Q: The target is a 2-deoxyglucose-6-phosphate phosphatase from Lactobacillales, with this sequence: MIEAVIFDMDGVIVDTEPVYYKRMQDFLAHHQVDFDKRELTHLVGSTEEDVWKWVQGLWDGDLSREKYDKAYGDLYEGEPVSYQDIVDQEIYDVLDWLKKENYKVGLASSSSFANIESVLEQCQLTHYFDSILSGEMFEQSKPHPEIYLNSAKKLDVHPNYCLAIEDSTRGIKAGKAAGMTVFAKKDNRFNFQQDLADKKIKSLKEIMEELKK

The starting design is a 94-residue minibinder: PIQVVLFVSPGGKQSLTAARLPDDDDEDEFDIFFTIETTDREEVLAAAEAIAEEFGIPELLRLIASFLEDLDPDEWNWVYLRFDGDRVTETVSR

How does it sit on the target?

A: The structures and outcomes here all come from computational predictions assessed at the interface, not from measurements. The binder lays its strands across target helices and loops. Its Val5, Phe7 and Trp78 gather around target Leu149, while its Trp76 lies against target Lys153 and Asp156 through His158. Binder Tyr80 rests on target His144 and Pro145. This design is our first reference, and any variant that beats the reference replaces it.

Q: What does the first trial, glutamate 90 to asparagine in the binder's fifth strand, do?

A: It leaves predicted affinity about the same, so the reference stays. Glu90 hydrogen-bonds to target His144, whereas the shorter asparagine only grazes that residue and Gln140. A backbone hydrogen bond from binder Glu27 to target Lys173 also goes, suggesting that neither bond is essential.

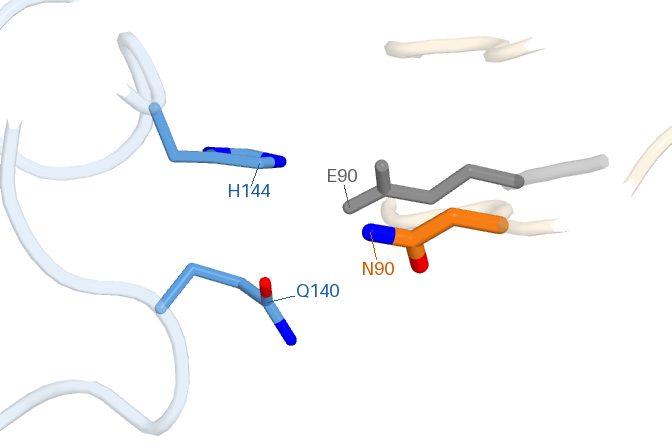
Glutamate 90 (gray) to asparagine (orange), with target Gln140 and His144 in blue. These views use one predicted model apiece and draw its polar contacts as dashes; some don't hold up in repeat predictions, and the text doesn't count them.

Q: And threonine 17 to histidine, in the second strand?

A: That substitution is expected to enhance affinity and is carried forward. Threonine hardly reaches target Gly179. Histidine lies against target Ala178 and Gly179 and hydrogen-bonds to the backbone of Ala177. Its larger, polar ring probably bridges a gap that threonine leaves open.

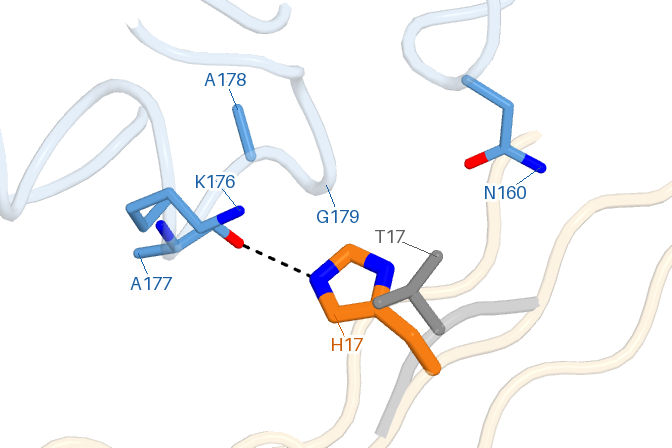
Threonine 17 to histidine, beside target Ala177, Ala178 and Gly179.

Q: What about phenylalanine 7 to leucine, in the first strand?

A: By the model, this variant is far less likely to bind, and it is dropped. Phe7 fits against target Leu149, Ala152, Lys153, His158 and Pro159, but with leucine the binder cannot be placed reliably. Leucine is also hydrophobic, so its shorter, branched shape may be the difficulty.

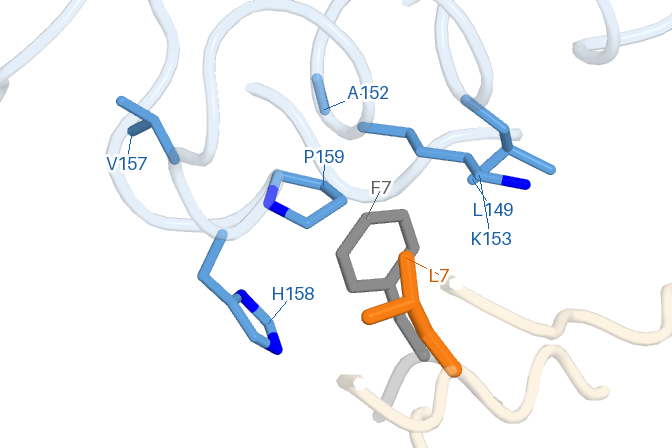
Phenylalanine 7 to leucine, with target Leu149, Ala152 and Pro159.

Q: How does tryptophan 78 to leucine fare, in the fourth strand?

A: It underperforms badly in silico, so Trp78 stays. Tryptophan covers target Glu146, Leu149 and Asn150 and hydrogen-bonds to Asn150. Leucine has neither the broad ring nor its hydrogen-bond donor, which may be why no dependable complex emerges.

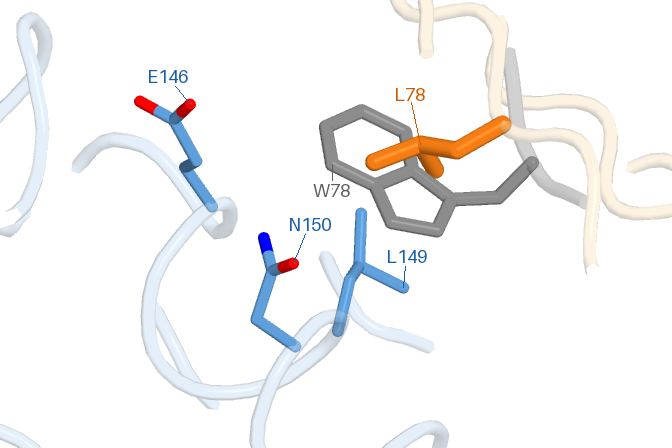
Tryptophan 78 to leucine, with target Glu146, Leu149 and Asn150.

Q: What follows from isoleucine 32 to aspartate, in the third strand?

A: It is expected to reduce affinity sharply and is not kept. In the reference, Ile32 only brushes target Lys176, and aspartate makes no lasting contact. So small a loss hardly explains the result. Aspartate generally suits strands poorly and might unsettle the binder's sheet.

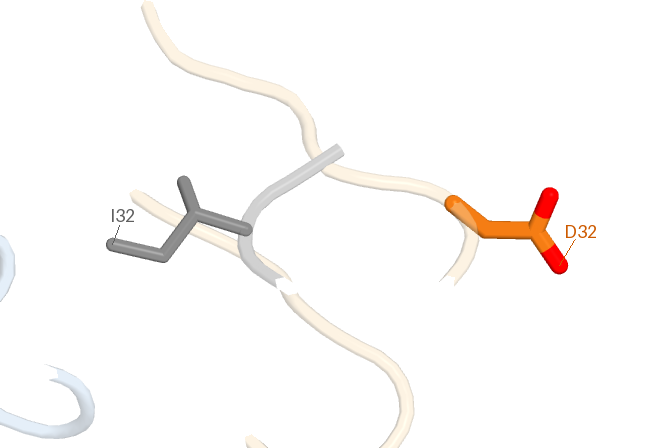
Isoleucine 32 to aspartate, with the old binder laid onto the new pose and no target residue near enough to draw.

Q: Suppose we change phenylalanine 7 to lysine?

A: The model makes binding much less likely, and the reference stands. The ring's contacts around target Leu149, Ala152 and Pro159 give way to an uncertain placement. A positive charge is plausibly unwelcome on this largely nonpolar patch, especially beside target Lys153.

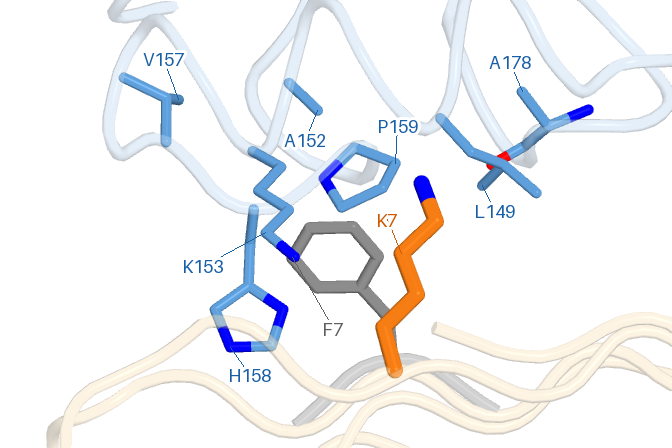
Phenylalanine 7 to lysine, laid onto the earlier pose near target Leu149, Lys153 and Pro159.

Q: And phenylalanine 7 to methionine?

A: This outperforms the reference in silico, so Met7 is carried forward with His17. Methionine keeps the contacts with target Leu149, Ala152, Lys153 and Pro159. It gives up target His158, which binder Ser9 now hydrogen-bonds to and Ser15 leans on. His17 gains a hydrogen bond to the backbone of target Lys176, though binder Phe30 leaves target Ala177 and Trp76 loses its backbone bond to Lys153. A flexible, unbranched, uncharged chain may fit this patch in a way leucine and lysine cannot.

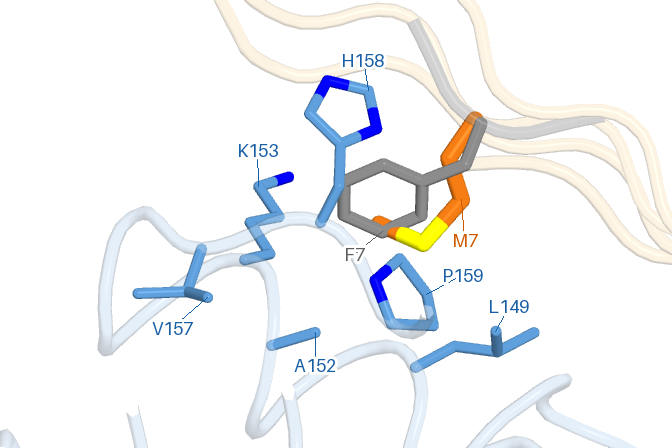
Phenylalanine 7 to methionine, among target Leu149, Ala152, Lys153, His158 and Pro159.

Q: What does threonine 35 to valine do, in the third strand?

A: A large drop in affinity is expected, so Thr35 remains. Neither side chain holds a contact with the target. Binder His17 moves its hydrogen bond from the backbone of target Lys176 to that of Ala177, but the contacts offer no clear explanation.

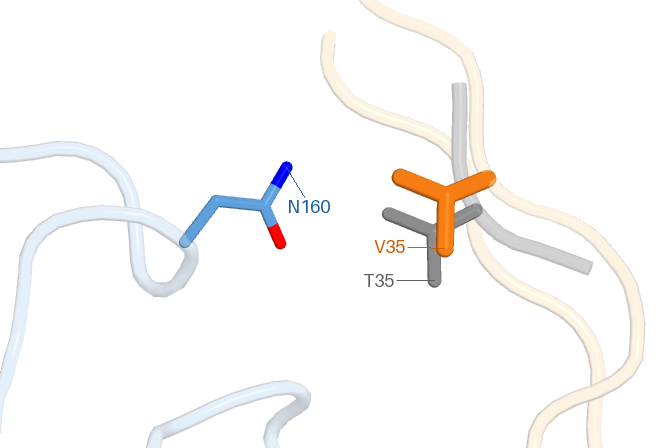
Threonine 35 to valine, with target Asn160.

Q: How about glutamine 14 to methionine, in the second strand?

A: In silico it underperforms by a wide margin and is set aside. Both residues merely skim target His158. Binder Ser9 loses its hydrogen bond to that histidine, and His17 again shifts toward target Ala177, so the harm may be indirect.

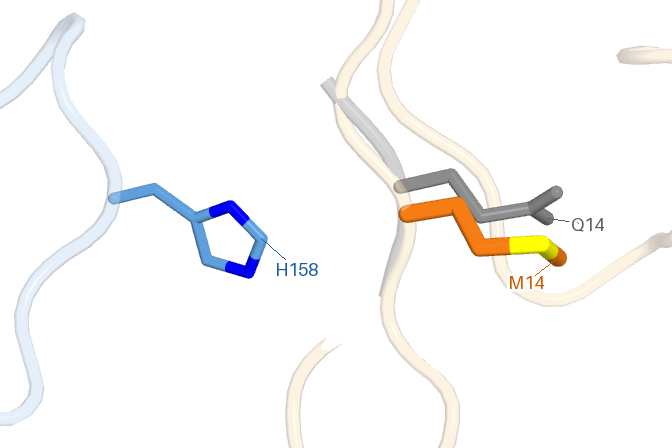
Glutamine 14 to methionine, near target His158.

Q: And glutamine 14 to asparagine?

A: By the model it is about as likely to bind as the reference, which keeps Gln14. Asparagine retains the neutral amide and the faint touch on target His158. Gains elsewhere, including binder Met7 against His158 and Trp78 against target Lys153, bring no clear advantage.

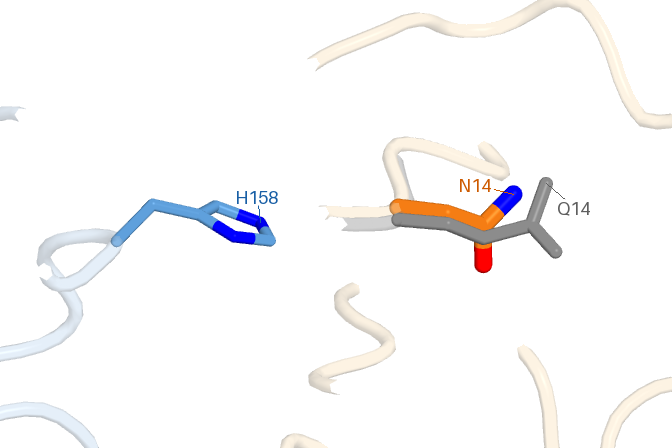
Glutamine 14 to asparagine, near target His158.

Q: What happens with tryptophan 78 to leucine now that Met7 is present?

A: It is again expected to reduce affinity greatly, and is discarded. Without the ring over target Leu149 and its hydrogen bond to Asn150, the binder finds no convincing placement. Met7 apparently cannot compensate.

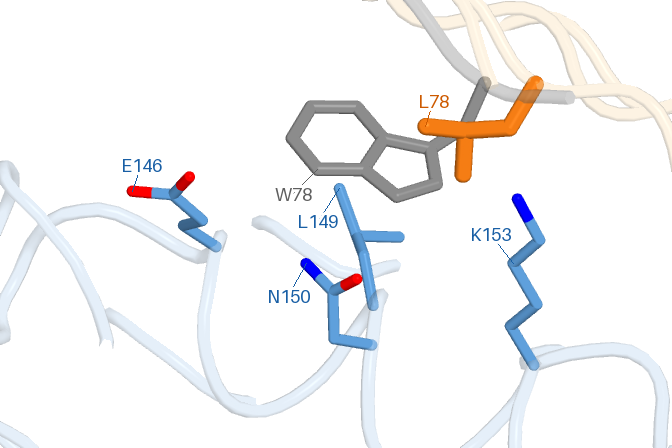
Tryptophan 78 to leucine, with target Glu146, Leu149, Asn150 and Lys153.

Q: What does the trial of glutamine 14 to aspartate show?

A: Binding becomes far less likely, by the model, and Gln14 stays. The light touch on target His158 vanishes and the binder shifts, parting its Ser9 from His158 and its Met7 from target Ala152. New contacts, such as binder Phe30 on target Lys173, do not make up for this. Since the similarly sized asparagine is tolerated, charge is a likely cause.

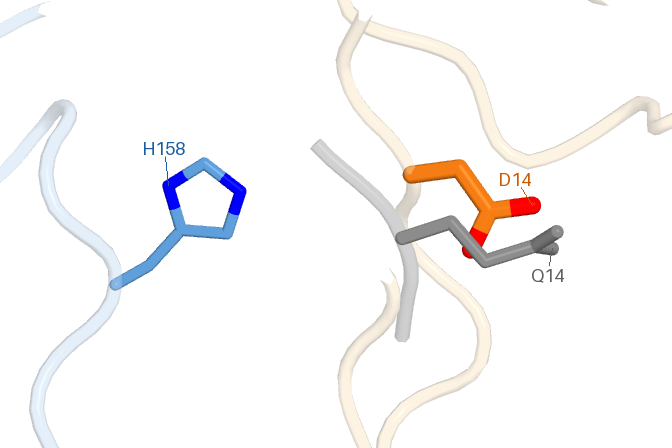
Glutamine 14 to aspartate, with target His158.

Q: How does histidine 17 to glutamine compare?

A: It strongly underperforms in silico and is not adopted. Glutamine hydrogen-bonds to the target backbone at both Lys176 and Ala177, but lacks histidine's fit against Gly179. Binder Met7 also loses target Leu149, and Ser9 its bond to target His158. The ring's shape seems to matter beyond hydrogen bonding alone.

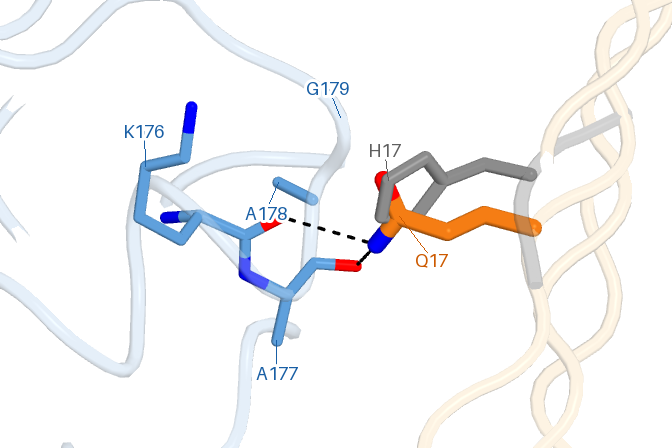
Histidine 17 to glutamine, beside target Lys176 through Gly179.

Q: And histidine 17 to glutamate?

A: Affinity is expected to fall steeply, so His17 remains. Where histidine engages target Lys176 and Gly179, glutamate yields no trustworthy arrangement. Its carboxylate lacks the ring and cannot donate a hydrogen bond to backbone carbonyls, which may explain the loss.

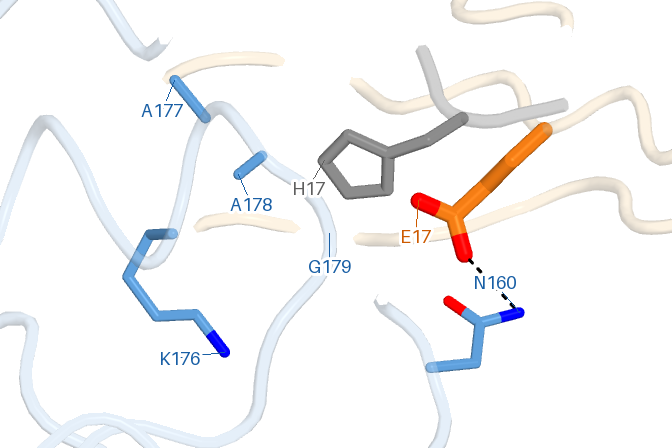
Histidine 17 to glutamate, with target Asn160 and Lys176 through Gly179.

Q: What about tryptophan 78 to methionine?

A: That variant is much less likely to bind, by the model, and the reference holds. Methionine still reaches target Leu149 but loses Glu146 and Asn150, hydrogen bond included. Binder Met7 also comes away from target Leu149 and Ala152. As with leucine, a smaller hydrophobic group appears insufficient.

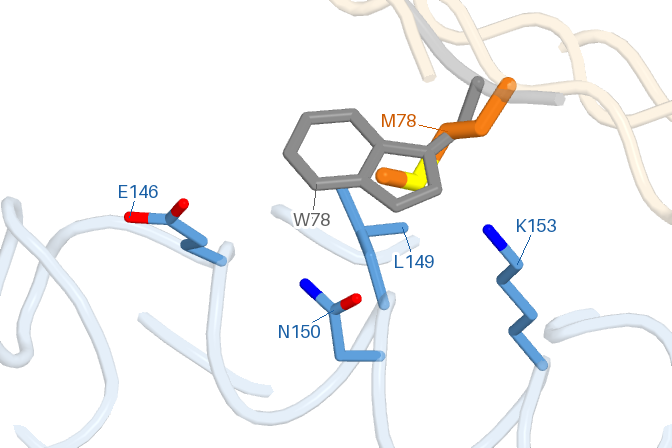
Tryptophan 78 to methionine, with target Glu146, Leu149 and Asn150.

Q: And aspartate 25 to threonine, in a binder loop?

A: It underperforms heavily in silico, so Asp25 stays. Neither residue consistently meets the target. Binder Ser9 loses target His158 and His17 loses its bond to target Lys176, while binder Thr91 picks up target His144. How the loop causes these changes is unclear.

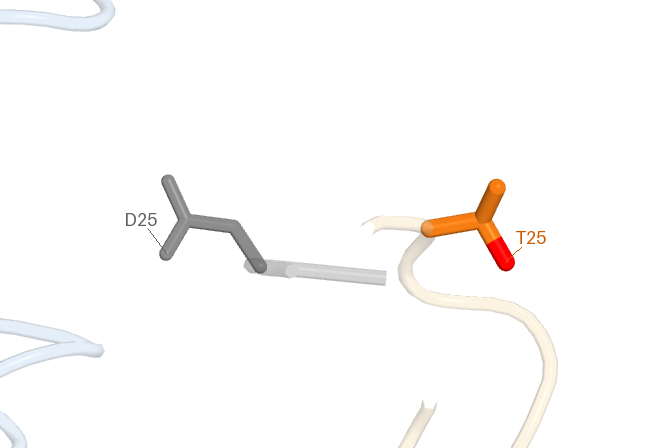
Aspartate 25 to threonine, with the old binder laid onto the new pose and no target residue near enough to draw.

Q: Which design comes out best overall?

A: The one combining threonine 17 to histidine with phenylalanine 7 to methionine. It far outperforms the start in silico, and its interface is predicted with confidence. Its sequence is: PIQVVLMVSPGGKQSLHAARLPDDDDEDEFDIFFTIETTDREEVLAAAEAIAEEFGIPELLRLIASFLEDLDPDEWNWVYLRFDGDRVTETVSR

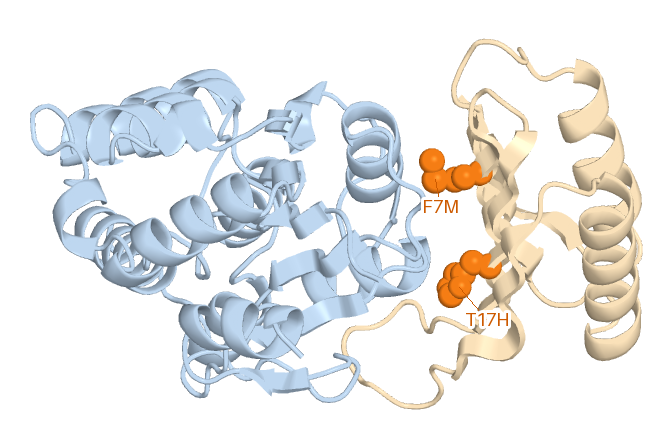
The final complex, with the target pale blue, the binder pale orange, and binder Met7 and His17 as orange spheres.

Q: So what does this target want from a binder?

A: The predictions favor hydrophobic cover around target Leu149. At binder position 7, methionine does best and phenylalanine serves, while leucine and lysine fare poorly. Position 78 favors tryptophan, which also hydrogen-bonds to target Asn150, over leucine or methionine. At position 17, histidine's combination of ring packing and a hydrogen bond to the target backbone is preferred to threonine, glutamine or glutamate.

Binder Val5, Trp76 and Tyr80 add to the modelled interface, as do Ser9 and Ser15 at target His158, though no trial substitutes them. The predictions also favor a neutral amide at position 14, and disfavor aspartate at 32, valine at 35 and threonine at 25, even though these positions make little or no contact with the target.